Recognition of a fungal DEK-C domain by an antibody Fv

The surface covered by the binder consisted of helical segments and adjoining loops on a DEK-C domain-containing protein from Agaricomycetidae. Every structure and every effect on binding described here came from computation, not experiment.

Target sequence: MPMPVGGGGFDVGGGGPSDAELEGAVQDVLRNADLNTVTKREVRRTLEERFGMDLMSRKATINAVIDMVLLSQ

Starting Fv: VH: EVKLEESGGGLVQPGGSMKLSCAASGFTLSKYRMNWVRQSPEKGLEWVAEITIPSLNNAIYYAESVKERFTILRDDSKSSVYLQMNSLRAEDTGIYYCSRGPIGLSGKNPPPFPVWGAGTTVTVSS VL: DIQMTQSPTSLSASVGETVTITCRTSENIDNSLTWYQQKQGKSPQVLVYNANNLADGVPSRFSGSGSGTQYSLKINSLQPEDFGTYYCQHDDRLPTTFGGGTKLEIK

Predicted structure:
């Protein structure tokens, strides 16, 4: 289920973003980033701000999406 | 010719304050996150603080042991990074290094901390 | 925080021997591991980054390996200039943390 974006905090009864939502968000972040300087840690932190929640449990998924986006360039 | 040079260390009493400087040359400071790392015989190497890049609003992170006592600052126009240290304790004694942070996603051979200064010694003692 | 456990804490070896230093992490760090050499009175210098990439100017007798939570630094054909202390570090997340070090003494 989608979480509120930009308006609310994390709902204990709801889940975090889907894999598809993460992929889209990663693509948005990388499109706007200086890839020579931004790191995987910083992408993850930007996503956490965007979704209003801790995403450490999603690190492997986020990193895999980052790698996939970078390979398609 | 990438170089970092720390200064400002010395002897200080517990509860005192001190400001360290790190002069950078040979690279564009604003493109790199910068760190302070300290070293003591008792605790070894310990990361202290990181300041990120202006495009990430210079976000700042601290080790829990120094949070709310230390402030990292960057001044890209002077190619310098600073560490303001307040409420100093004996356990803050050590050699303080500044270091350049890791290279980003598009680097082919990204060294994580390729450049360290020679360090400046801080002694917190009665 | 990720705990970085180096072993051995110290070792002595003869010139020409091969030694291996290990670094175990409390969580997966996705190869975000760097090995440093520190000679007495000097700042740390990068030997290996991203677990297995040799830094420029580092002799090929140094090599890194491992993944997940276990990493190793191997020094083949030990030379007198290799004495010093070796540290591992992860940069997977903040706080970035260092191992306790391995002091290498040459017999």
């Amino acid at each position: 289920m989608p979480m509120p974006v930009g308006g609310g905090g994390f709902d204990v009864g709801g889940g975090g973003p889907s894999d598809a939502e993460l992929e889209g968000a990663v693509q948005d972040v990388l499109r706007n980033a200086d890839l020579n300087t931004v790191t995987k840690r910083e992408v993850r932190r930007t996503l956490e701000e965007r979704f209003g929640m801790d995403l450490m449990s999603r690190k492997a998924t986020i990193n895999a999406v980052i790698d996939m986006v970078l390979l398609s360039q | 010719e990438v170089k970092l040079e720390e200064s400002g260390g010395g002897l200080v009493q517990p509860g005192g304050s001190m400001k360290l400087s790190c002069a950078a040359s040979g690279f564009t400071l604003s493109k790199y996150r910068m760190n302070w790392v300290r070293q003591s015989p008792e605790k070894g190497l310990e990361w202290v603080a990181e300041i990120t890049i202006p495009s990430l609003n210079n976000a700042i992170y601290y080790a829990e042991s120094v949070k709310e006592r230390f402030t990292i600052l960057r001044d890209d126009s002077k190619s310098s990074v600073y560490l303001q240290m307040n409420s100093l304790r004996a356990e803050d004694t050590g050699i303080y290094y500044c270091s350049r942070g890791p290279i980003g996603l598009s680097g082919k051979n990204p060294p994580p901390f390729p450049v360290w200064g020679a360090g400046t010694t801080v002694t917190v003692s009665s | 925080d990720i705990q970085m456990t180096q072993s051995p804490t110290s070792l002595s070896a003869s010139v020409g021997e091969t030694v291996t230093i290990t670094c175990r992490t409390s969580e997966n760090i996705d190869n975000s591991l760097t090995w440093y050499q520190q000679k007495q009175g000097k700042s740390p210098q990068v030997l290996v980054y991203n677990a297995n990439n040799l830094a420029d100017g580092v002799p090929s007798r140094f090599s890194g390996s491992g993944s997940g939570t276990q990493y190793s630094l191997k020094i083949n054909s030990l030379q007198p200039e290799d004495f010093g202390t070796y540290y591992c570090q992860h940069d997977d997340r903040l706080p970035t943390t260092f191992g306790g070090g391995t002091k290498l003494e040459i017999k």

Binder residues carry the prefix H: or L: for the heavy or light chain, and target residues carry none. Numbering runs sequentially along each chain rather than by an antibody convention. Each variant was made from, and compared with, the best design up to that point, called the incumbent.

1. H:Ile103Val with H:Ser106Leu yielded a binder predicted to grip the target more firmly than the starting Fv. The starting design could not be placed reliably on the target. In the variant, H:Leu106 of CDR-H3 formed a backbone hydrogen bond with Leu35 and rested against Leu35, Asn36 and Leu70, while H:Val103 only grazed Thr37. Leucine plausibly suited this partly nonpolar patch, although the swaps were not separated. Both were carried forward.

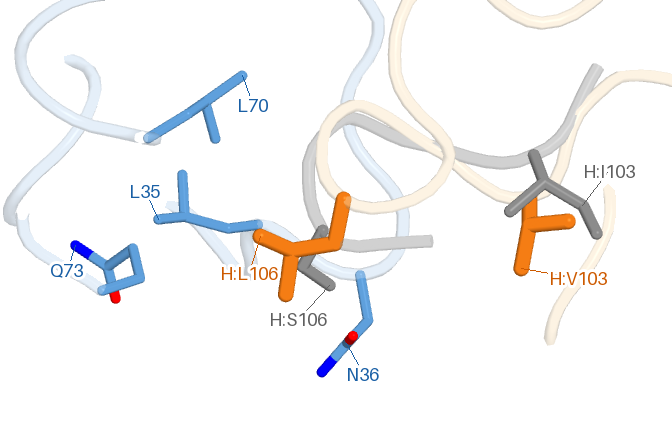
H:Ser106Leu and H:Ile103Val near Leu35, Asn36 and Leu70, with old side chains in gray, new ones in orange and target residues in blue. In every panel, a dashed line is a polar contact in that particular model; some don't hold up in repeat predictions, and the text doesn't count them.

2. Here H:Leu106Ser and L:Ser32Asp were examined together, and predicted binding was diminished. Back at serine, H:106 lost its backbone bond and its reach to Leu70, keeping only a faint touch on Leu35 and Asn36. Position L:32, in CDR-L1, made no lasting contact in either form, so the missing leucine was the likelier cause. The incumbent stood.

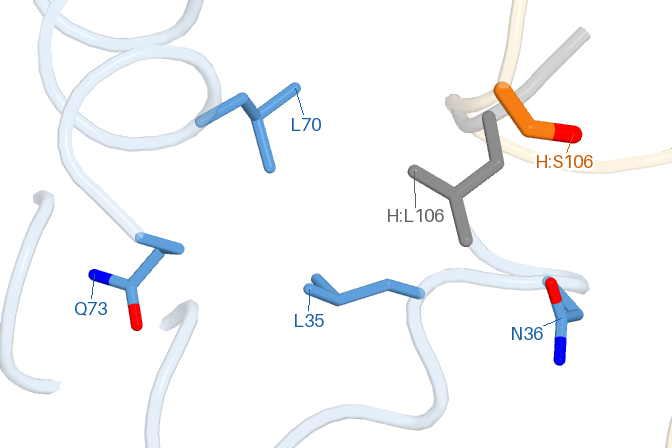
H:Leu106Ser beside Leu35, Asn36 and Leu70.

3. The computed consequence of H:Ile53Gln was weakened binding. The isoleucine, in CDR-H2, had only brushed Thr37, yet with glutamine the complex could no longer be modelled with confidence. So light a contact did not explain the loss, and the swap was dropped.

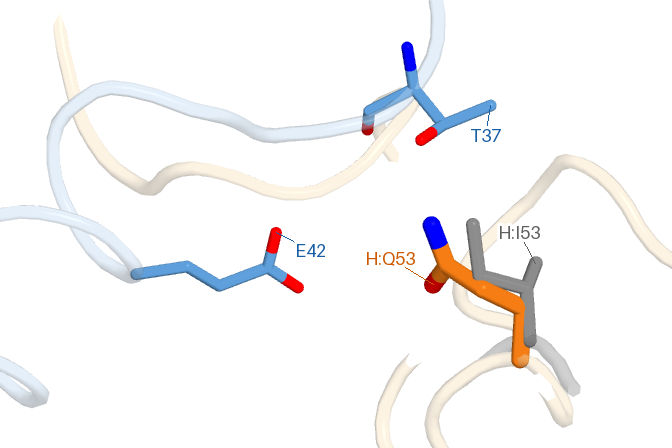
H:Ile53Gln near Thr37 and Glu42, with the variant laid onto the incumbent's pose.

4. H:Gly104Tyr was flagged by the prediction as probably far looser than the incumbent. This CDR-H3 glycine had skimmed the target loop from Leu35 to Val38, and tyrosine left no dependable binding arrangement. Presumably the loops approached too closely to admit a ring, or the turn needed backbone angles that glycine adopts most easily. Glycine stayed.

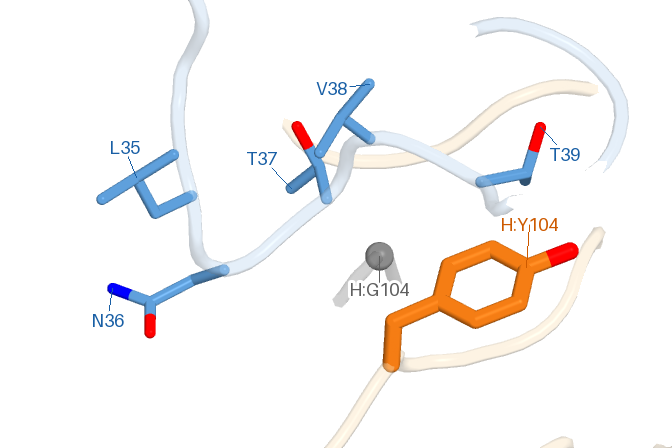
H:Gly104Tyr beside the target loop from Leu35 to Thr39.

5. When introduced into this binder, L:Arg93Gln improved predicted binding. The CDR-L3 glutamine kept the arginine's contact with Met56 and added a hydrogen bond to Lys59. In CDR-L1, L:Glu27 gained a salt bridge to Lys59, while L:Asp30 switched from Lys59 to Lys40 and came near the like-charged Asp67. H:Leu105 lost a backbone bond to Leu35. Removing a positive charge from a basic neighborhood probably outweighed these costs, and the variant became the incumbent.

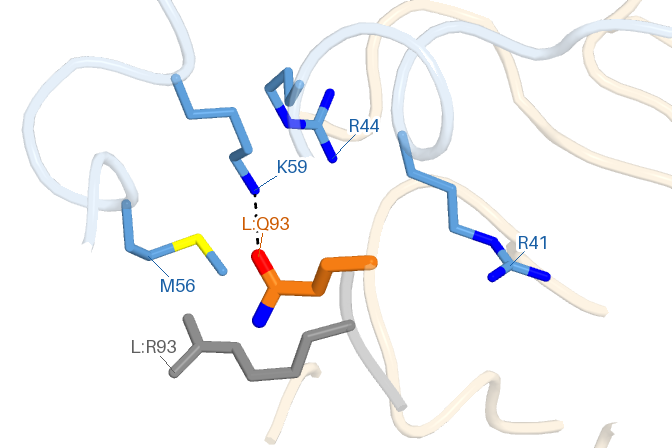
L:Arg93Gln among Arg41, Arg44, Met56 and Lys59.

6. It seemed from the model that H:Asn109Ser with L:Leu94Gln left affinity much lower. H:Asn109 in CDR-H3 had lightly touched Asn36, and L:Leu94 in CDR-L3 had lain against Arg41; the variant had no reliable placement. An arginine's hydrocarbon stem can make a good partner for leucine, so that contact may have been the greater loss, but the blame could not be divided. Neither swap was kept.

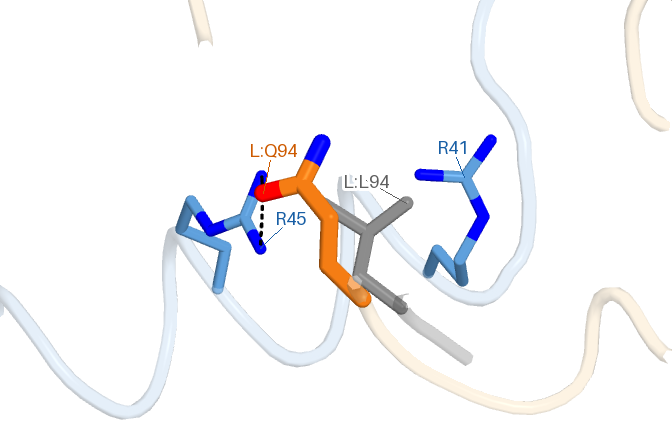
L:Leu94Gln near Arg41 and Arg45.

7. H:Gly104Glu yielded a binder expected to hold the target far less firmly than the incumbent. The glycine now lay lightly against Val38 and Thr39, and glutamate, like tyrosine, left the complex without a credible arrangement. That such different side chains both failed suggested a requirement of space or backbone shape. The swap was discarded.

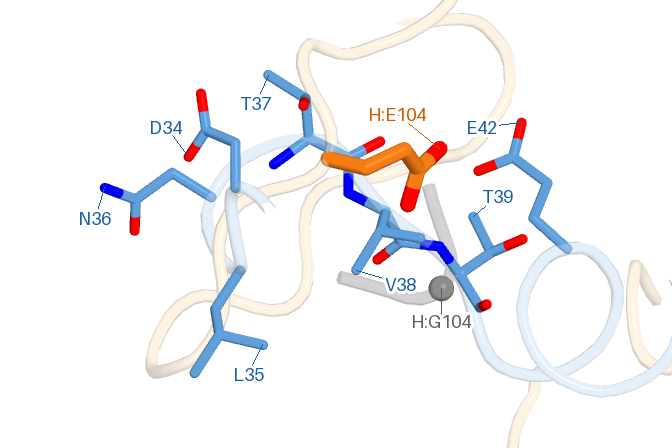
H:Gly104Glu, laid onto the incumbent's pose, near Asp34 through Thr39 and Glu42.

8. Here H:Leu106Ser was examined alongside L:Asp91Tyr, and modelled binding was greatly diminished. The leucine had nestled against Leu35, Val38, Lys40 and Leu70, whereas serine reached only Leu35, albeit with a backbone bond. In CDR-L3, tyrosine gave up the aspartate's salt bridge and backbone hydrogen bond to Arg41. H:Leu105 regained its bond to Leu35 and H:Pro112 met Asn36, but these gains apparently could not offset the lost nonpolar surface and charge pairing. The incumbent remained.

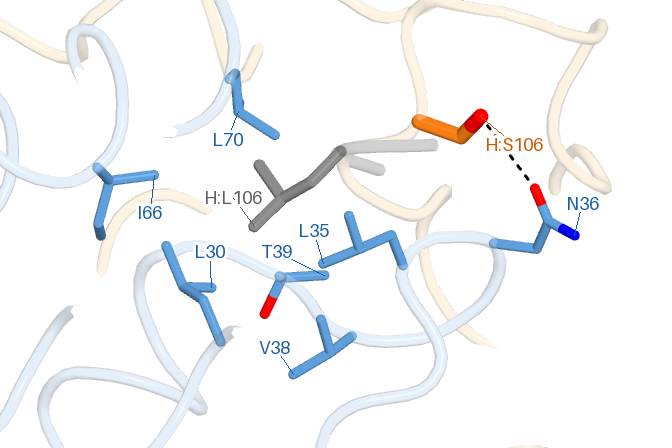
H:Leu106Ser near Leu35, Val38, Ile66 and Leu70.

9. The predicted consequence of H:Arg33Val with H:Asn109Asp was preserved binding. H:Arg33, in CDR-H1, had formed a salt bridge with Glu42 while sitting close to the like-charged Arg41, and valine removed attraction and repulsion together. H:Asp109 lost the asparagine's faint touch on Asn36. Elsewhere, H:Tyr32 settled on Thr37, and H:Gly104 and H:Leu105 gained backbone bonds to Asn36 and Leu35. Gains and losses seemed to cancel, and the incumbent was retained.

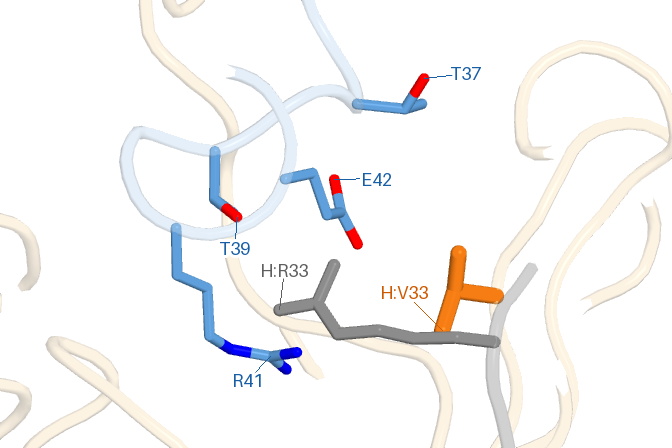
H:Arg33Val near Thr37, Arg41 and Glu42.

10. H:Arg33Lys with H:Val103Gly was flagged in the calculation as probably tighter than the incumbent. Lysine kept the salt bridge to Glu42, added a hydrogen bond to the Thr37 backbone and avoided the close approach to Arg41. H:Gly103 skimmed Asn36, Thr37 and Thr39, where valine had held no lasting contact. H:Ile53 also came to rest on Thr37 and H:Pro102 on Thr39, and H:Gly104 bonded to the Asn36 backbone. A better placed charge and a closer fit of CDR-H3 may both have contributed. The pair was carried forward.

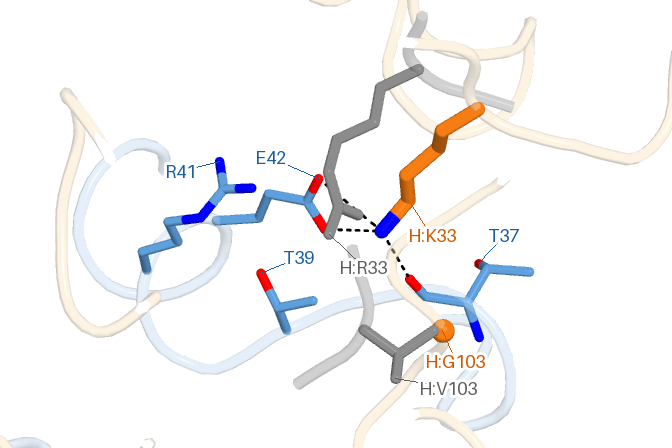
H:Arg33Lys and H:Val103Gly near Thr37, Thr39, Arg41 and Glu42.

11. When introduced together, H:Leu105Val and L:Asp91Trp impaired predicted binding. H:Leu105 in CDR-H3 had formed backbone bonds with Leu35 and Val38 and fitted among Val38, Thr39, Lys40, Ile66 and Leu70; the shorter valine merely grazed Leu35 and Val38. Tryptophan forfeited the salt bridge to Arg41. H:Leu106 picked up Val38 and Thr39, but H:Lys33, H:Ile53 and H:Pro102 lost contacts with Thr37 or Thr39. Either swap could have been responsible, and both were dropped.

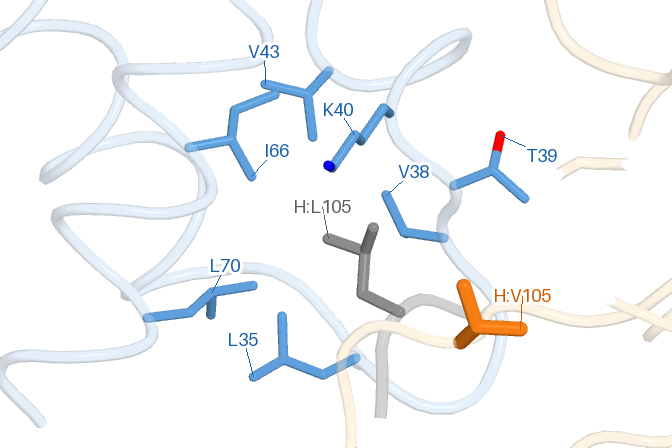
H:Leu105Val among Leu35, Val38, Thr39, Lys40, Ile66 and Leu70.

12. H:Pro102Tyr with L:Asp92Glu appeared to leave computed affinity much lower. In CDR-L3, glutamate kept the aspartate's contacts, including salt bridges to Arg44 and Lys59, and added a hydrogen bond to Asn63. Tyrosine, however, lost the CDR-H3 proline's seat on Thr39. H:Lys33 and H:Ile53 lost their hold on Thr37, and H:Gly104 its bond to Asn36. This pattern pointed to the proline swap without proving it. The incumbent stood.

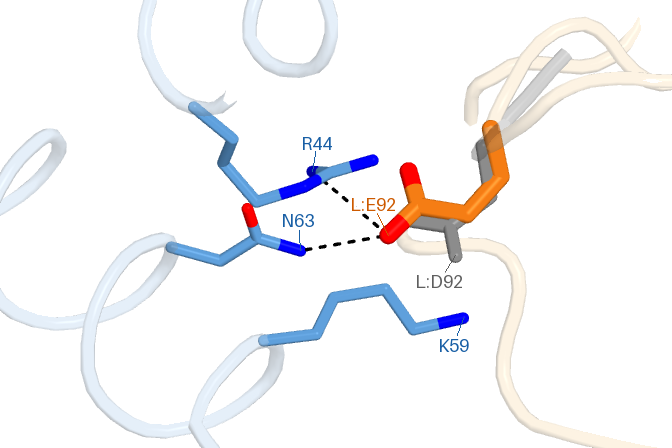
L:Asp92Glu beside Arg44, Lys59 and Asn63.

13. H:Leu56Lys yielded a binder predicted to grip the target less firmly than the incumbent. The CDR-H2 leucine had leaned on Glu42. Lysine offered the opposite charge to that glutamate but formed no salt bridge, only brushing it along with Thr37 and Val38. A snug contact had apparently been traded for a loose one, and leucine stayed.

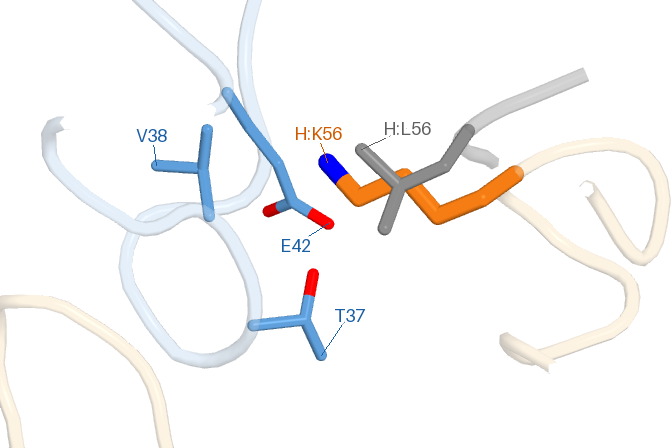
H:Leu56Lys near Thr37, Val38 and Glu42.

14. Here L:Asp91Tyr was examined alone, and predicted binding was diminished by it. The aspartate had lain against Arg41 and formed a salt bridge with it, whereas tyrosine made no lasting target contact. H:Lys33 also came close to Arg41, and H:Pro102 left Thr39. This isolated swap supported the inference, consistent with variants 8 and 11, that an aromatic ring could not replace the acid. It was not kept.

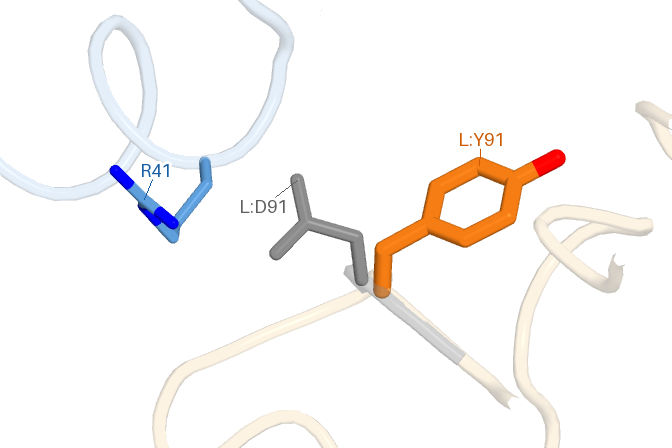
L:Asp91Tyr beside Arg41.

15. The modelled consequence of L:Asp92Trp was greatly weakened binding. Tryptophan kept the backbone hydrogen bond to Arg44 and spread over Lys59, Ala60 and Asn63, but gave up the salt bridges to Arg44 and Lys59. L:Asp30 lost its bonds to Lys40 and Asn63, and H:Lys33 its bond to Thr37. Added surface seemed a poor substitute for charge pairing, and aspartate was retained.

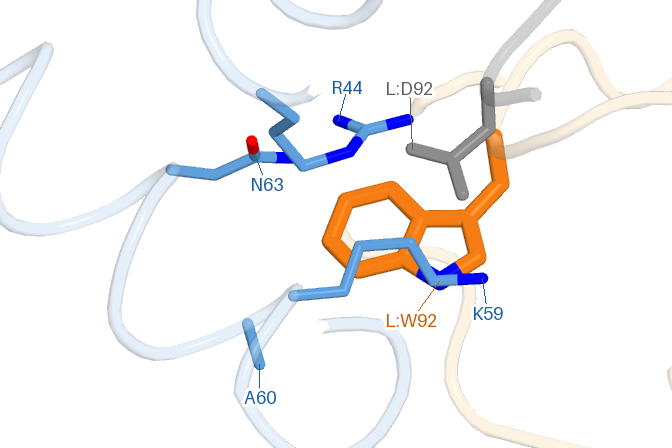
L:Asp92Trp among Arg44, Lys59, Ala60 and Asn63.

16. H:Glu50Asp was flagged by the model as probably far looser than the incumbent. The CDR-H2 glutamate had formed a salt bridge with Arg41 despite lying near Glu42. With aspartate, the Fv could not be positioned reliably. Since the charge was unchanged, the side chain, shorter by one methylene, may have fallen short of Arg41. The swap was set aside.

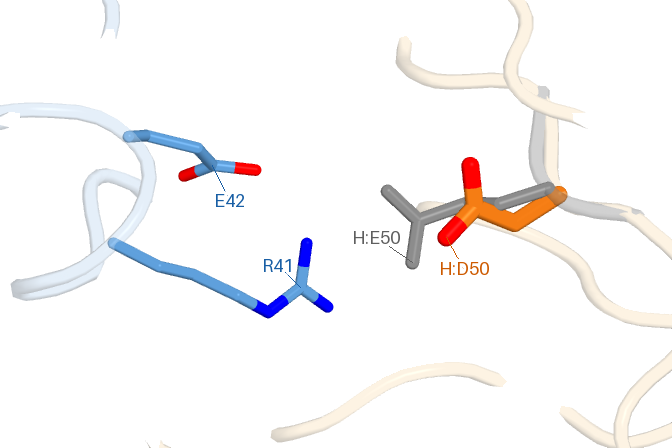
H:Glu50Asp near Arg41 and Glu42, with the variant laid onto the incumbent's pose.

17. When introduced into this binder, H:Pro114Gly improved computed binding. Neither residue made lasting contact with the target from this position near the base of CDR-H3. H:Lys108 came to rest on Asn36, and the hydrogen bond to Asn63 passed from L:Asp30 to L:Asp92. A freer backbone may have let the loop settle, although the contacts did not clearly explain the gain. The variant became the incumbent.

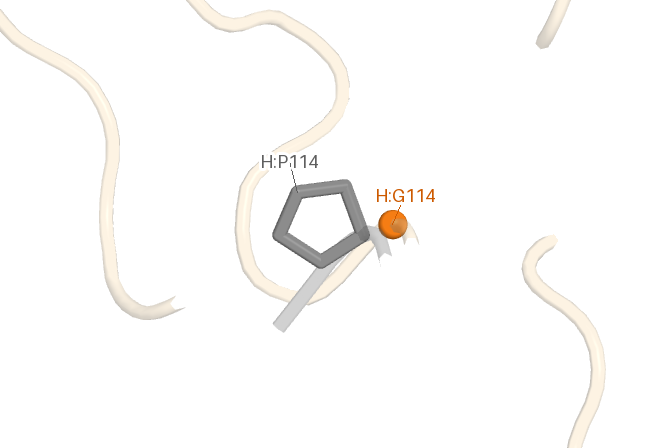
H:Pro114Gly, with no target residue close enough to be drawn.

18. It seemed from the prediction that H:Leu106Trp with L:Leu94Asp left affinity much lower. Tryptophan kept the leucine's contacts with Leu35 and extended to Leu70 and Gln73, while aspartate stayed against Arg41 and formed salt bridges with it and Arg45. L:Asn28 also gained a backbone bond to Lys59. However, L:Asp92 lost its salt bridge to Arg44, and H:Leu56 left Glu42. The new contacts may have displaced better ones, but they did not readily explain so large a fall. Neither swap was kept.

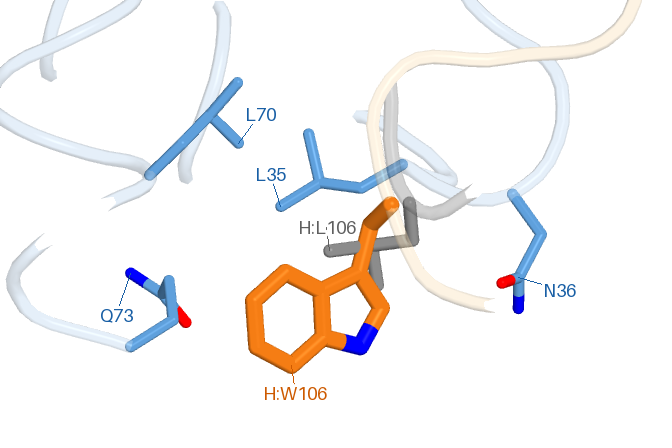
H:Leu106Trp near Leu35, Asn36, Leu70 and Gln73.

The best design overall was variant 17, which combined H:Arg33Lys, H:Ile103Gly, H:Ser106Leu, H:Pro114Gly and L:Arg93Gln. It was predicted to bind far better than the starting Fv, and its interface was modelled with confidence.

Final Fv: VH: EVKLEESGGGLVQPGGSMKLSCAASGFTLSKYKMNWVRQSPEKGLEWVAEITIPSLNNAIYYAESVKERFTILRDDSKSSVYLQMNSLRAEDTGIYYCSRGPGGLLGKNPPPFGVWGAGTTVTVSS VL: DIQMTQSPTSLSASVGETVTITCRTSENIDNSLTWYQQKQGKSPQVLVYNANNLADGVPSRFSGSGSGTQYSLKINSLQPEDFGTYYCQHDDQLPTTFGGGTKLEIK

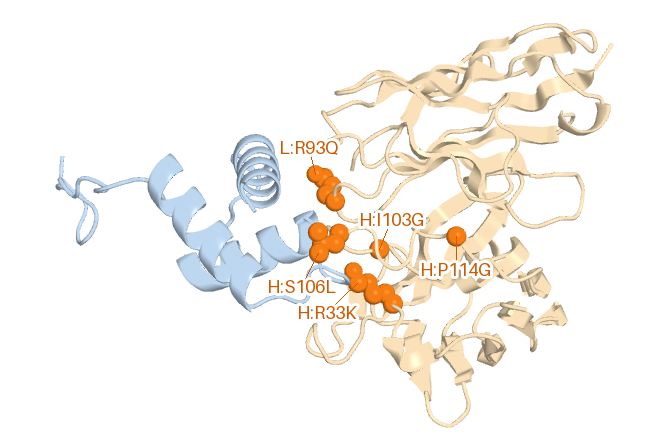
The whole final complex, with the target in pale blue, the binder in pale orange and side chains that differ from the start as orange spheres.

The predictions favored a binder that served two kinds of surface. Along the target loop from Leu35 to Thr39, they favored a closely fitting CDR-H3 with backbone hydrogen bonds from H:104 to H:106. Glycine suited H:104, where both larger residues were costly, and the best design also had glycine at H:103 and H:114 and proline at H:102. H:Leu105 reached toward Ile66 and Leu70, and H:Leu106 covered Leu35; changes to either leucine fared worse, though always alongside another swap. Nonpolar H:Ile53 and H:Leu56 were preferred against Thr37 and Glu42.

On the basic surface, the predictions favored acids of suitable reach: H:Glu50 and L:Asp91 for Arg41, and L:Asp92 for Arg44 and Lys59. L:Glu27 and L:Asp30 added salt bridges to Lys59 and Lys40. Neutral glutamine was preferred to arginine at L:93, while H:Lys33 paired with Glu42, L:Leu94 lay on Arg41 and the framework residue H:Tyr61 held Arg45. The changes to avoid, on these predictions, were a bulky or charged side chain at H:104, a shorter acid at H:50, aromatic rings in place of the CDR-L3 aspartates, and polar replacements at H:53 or H:56.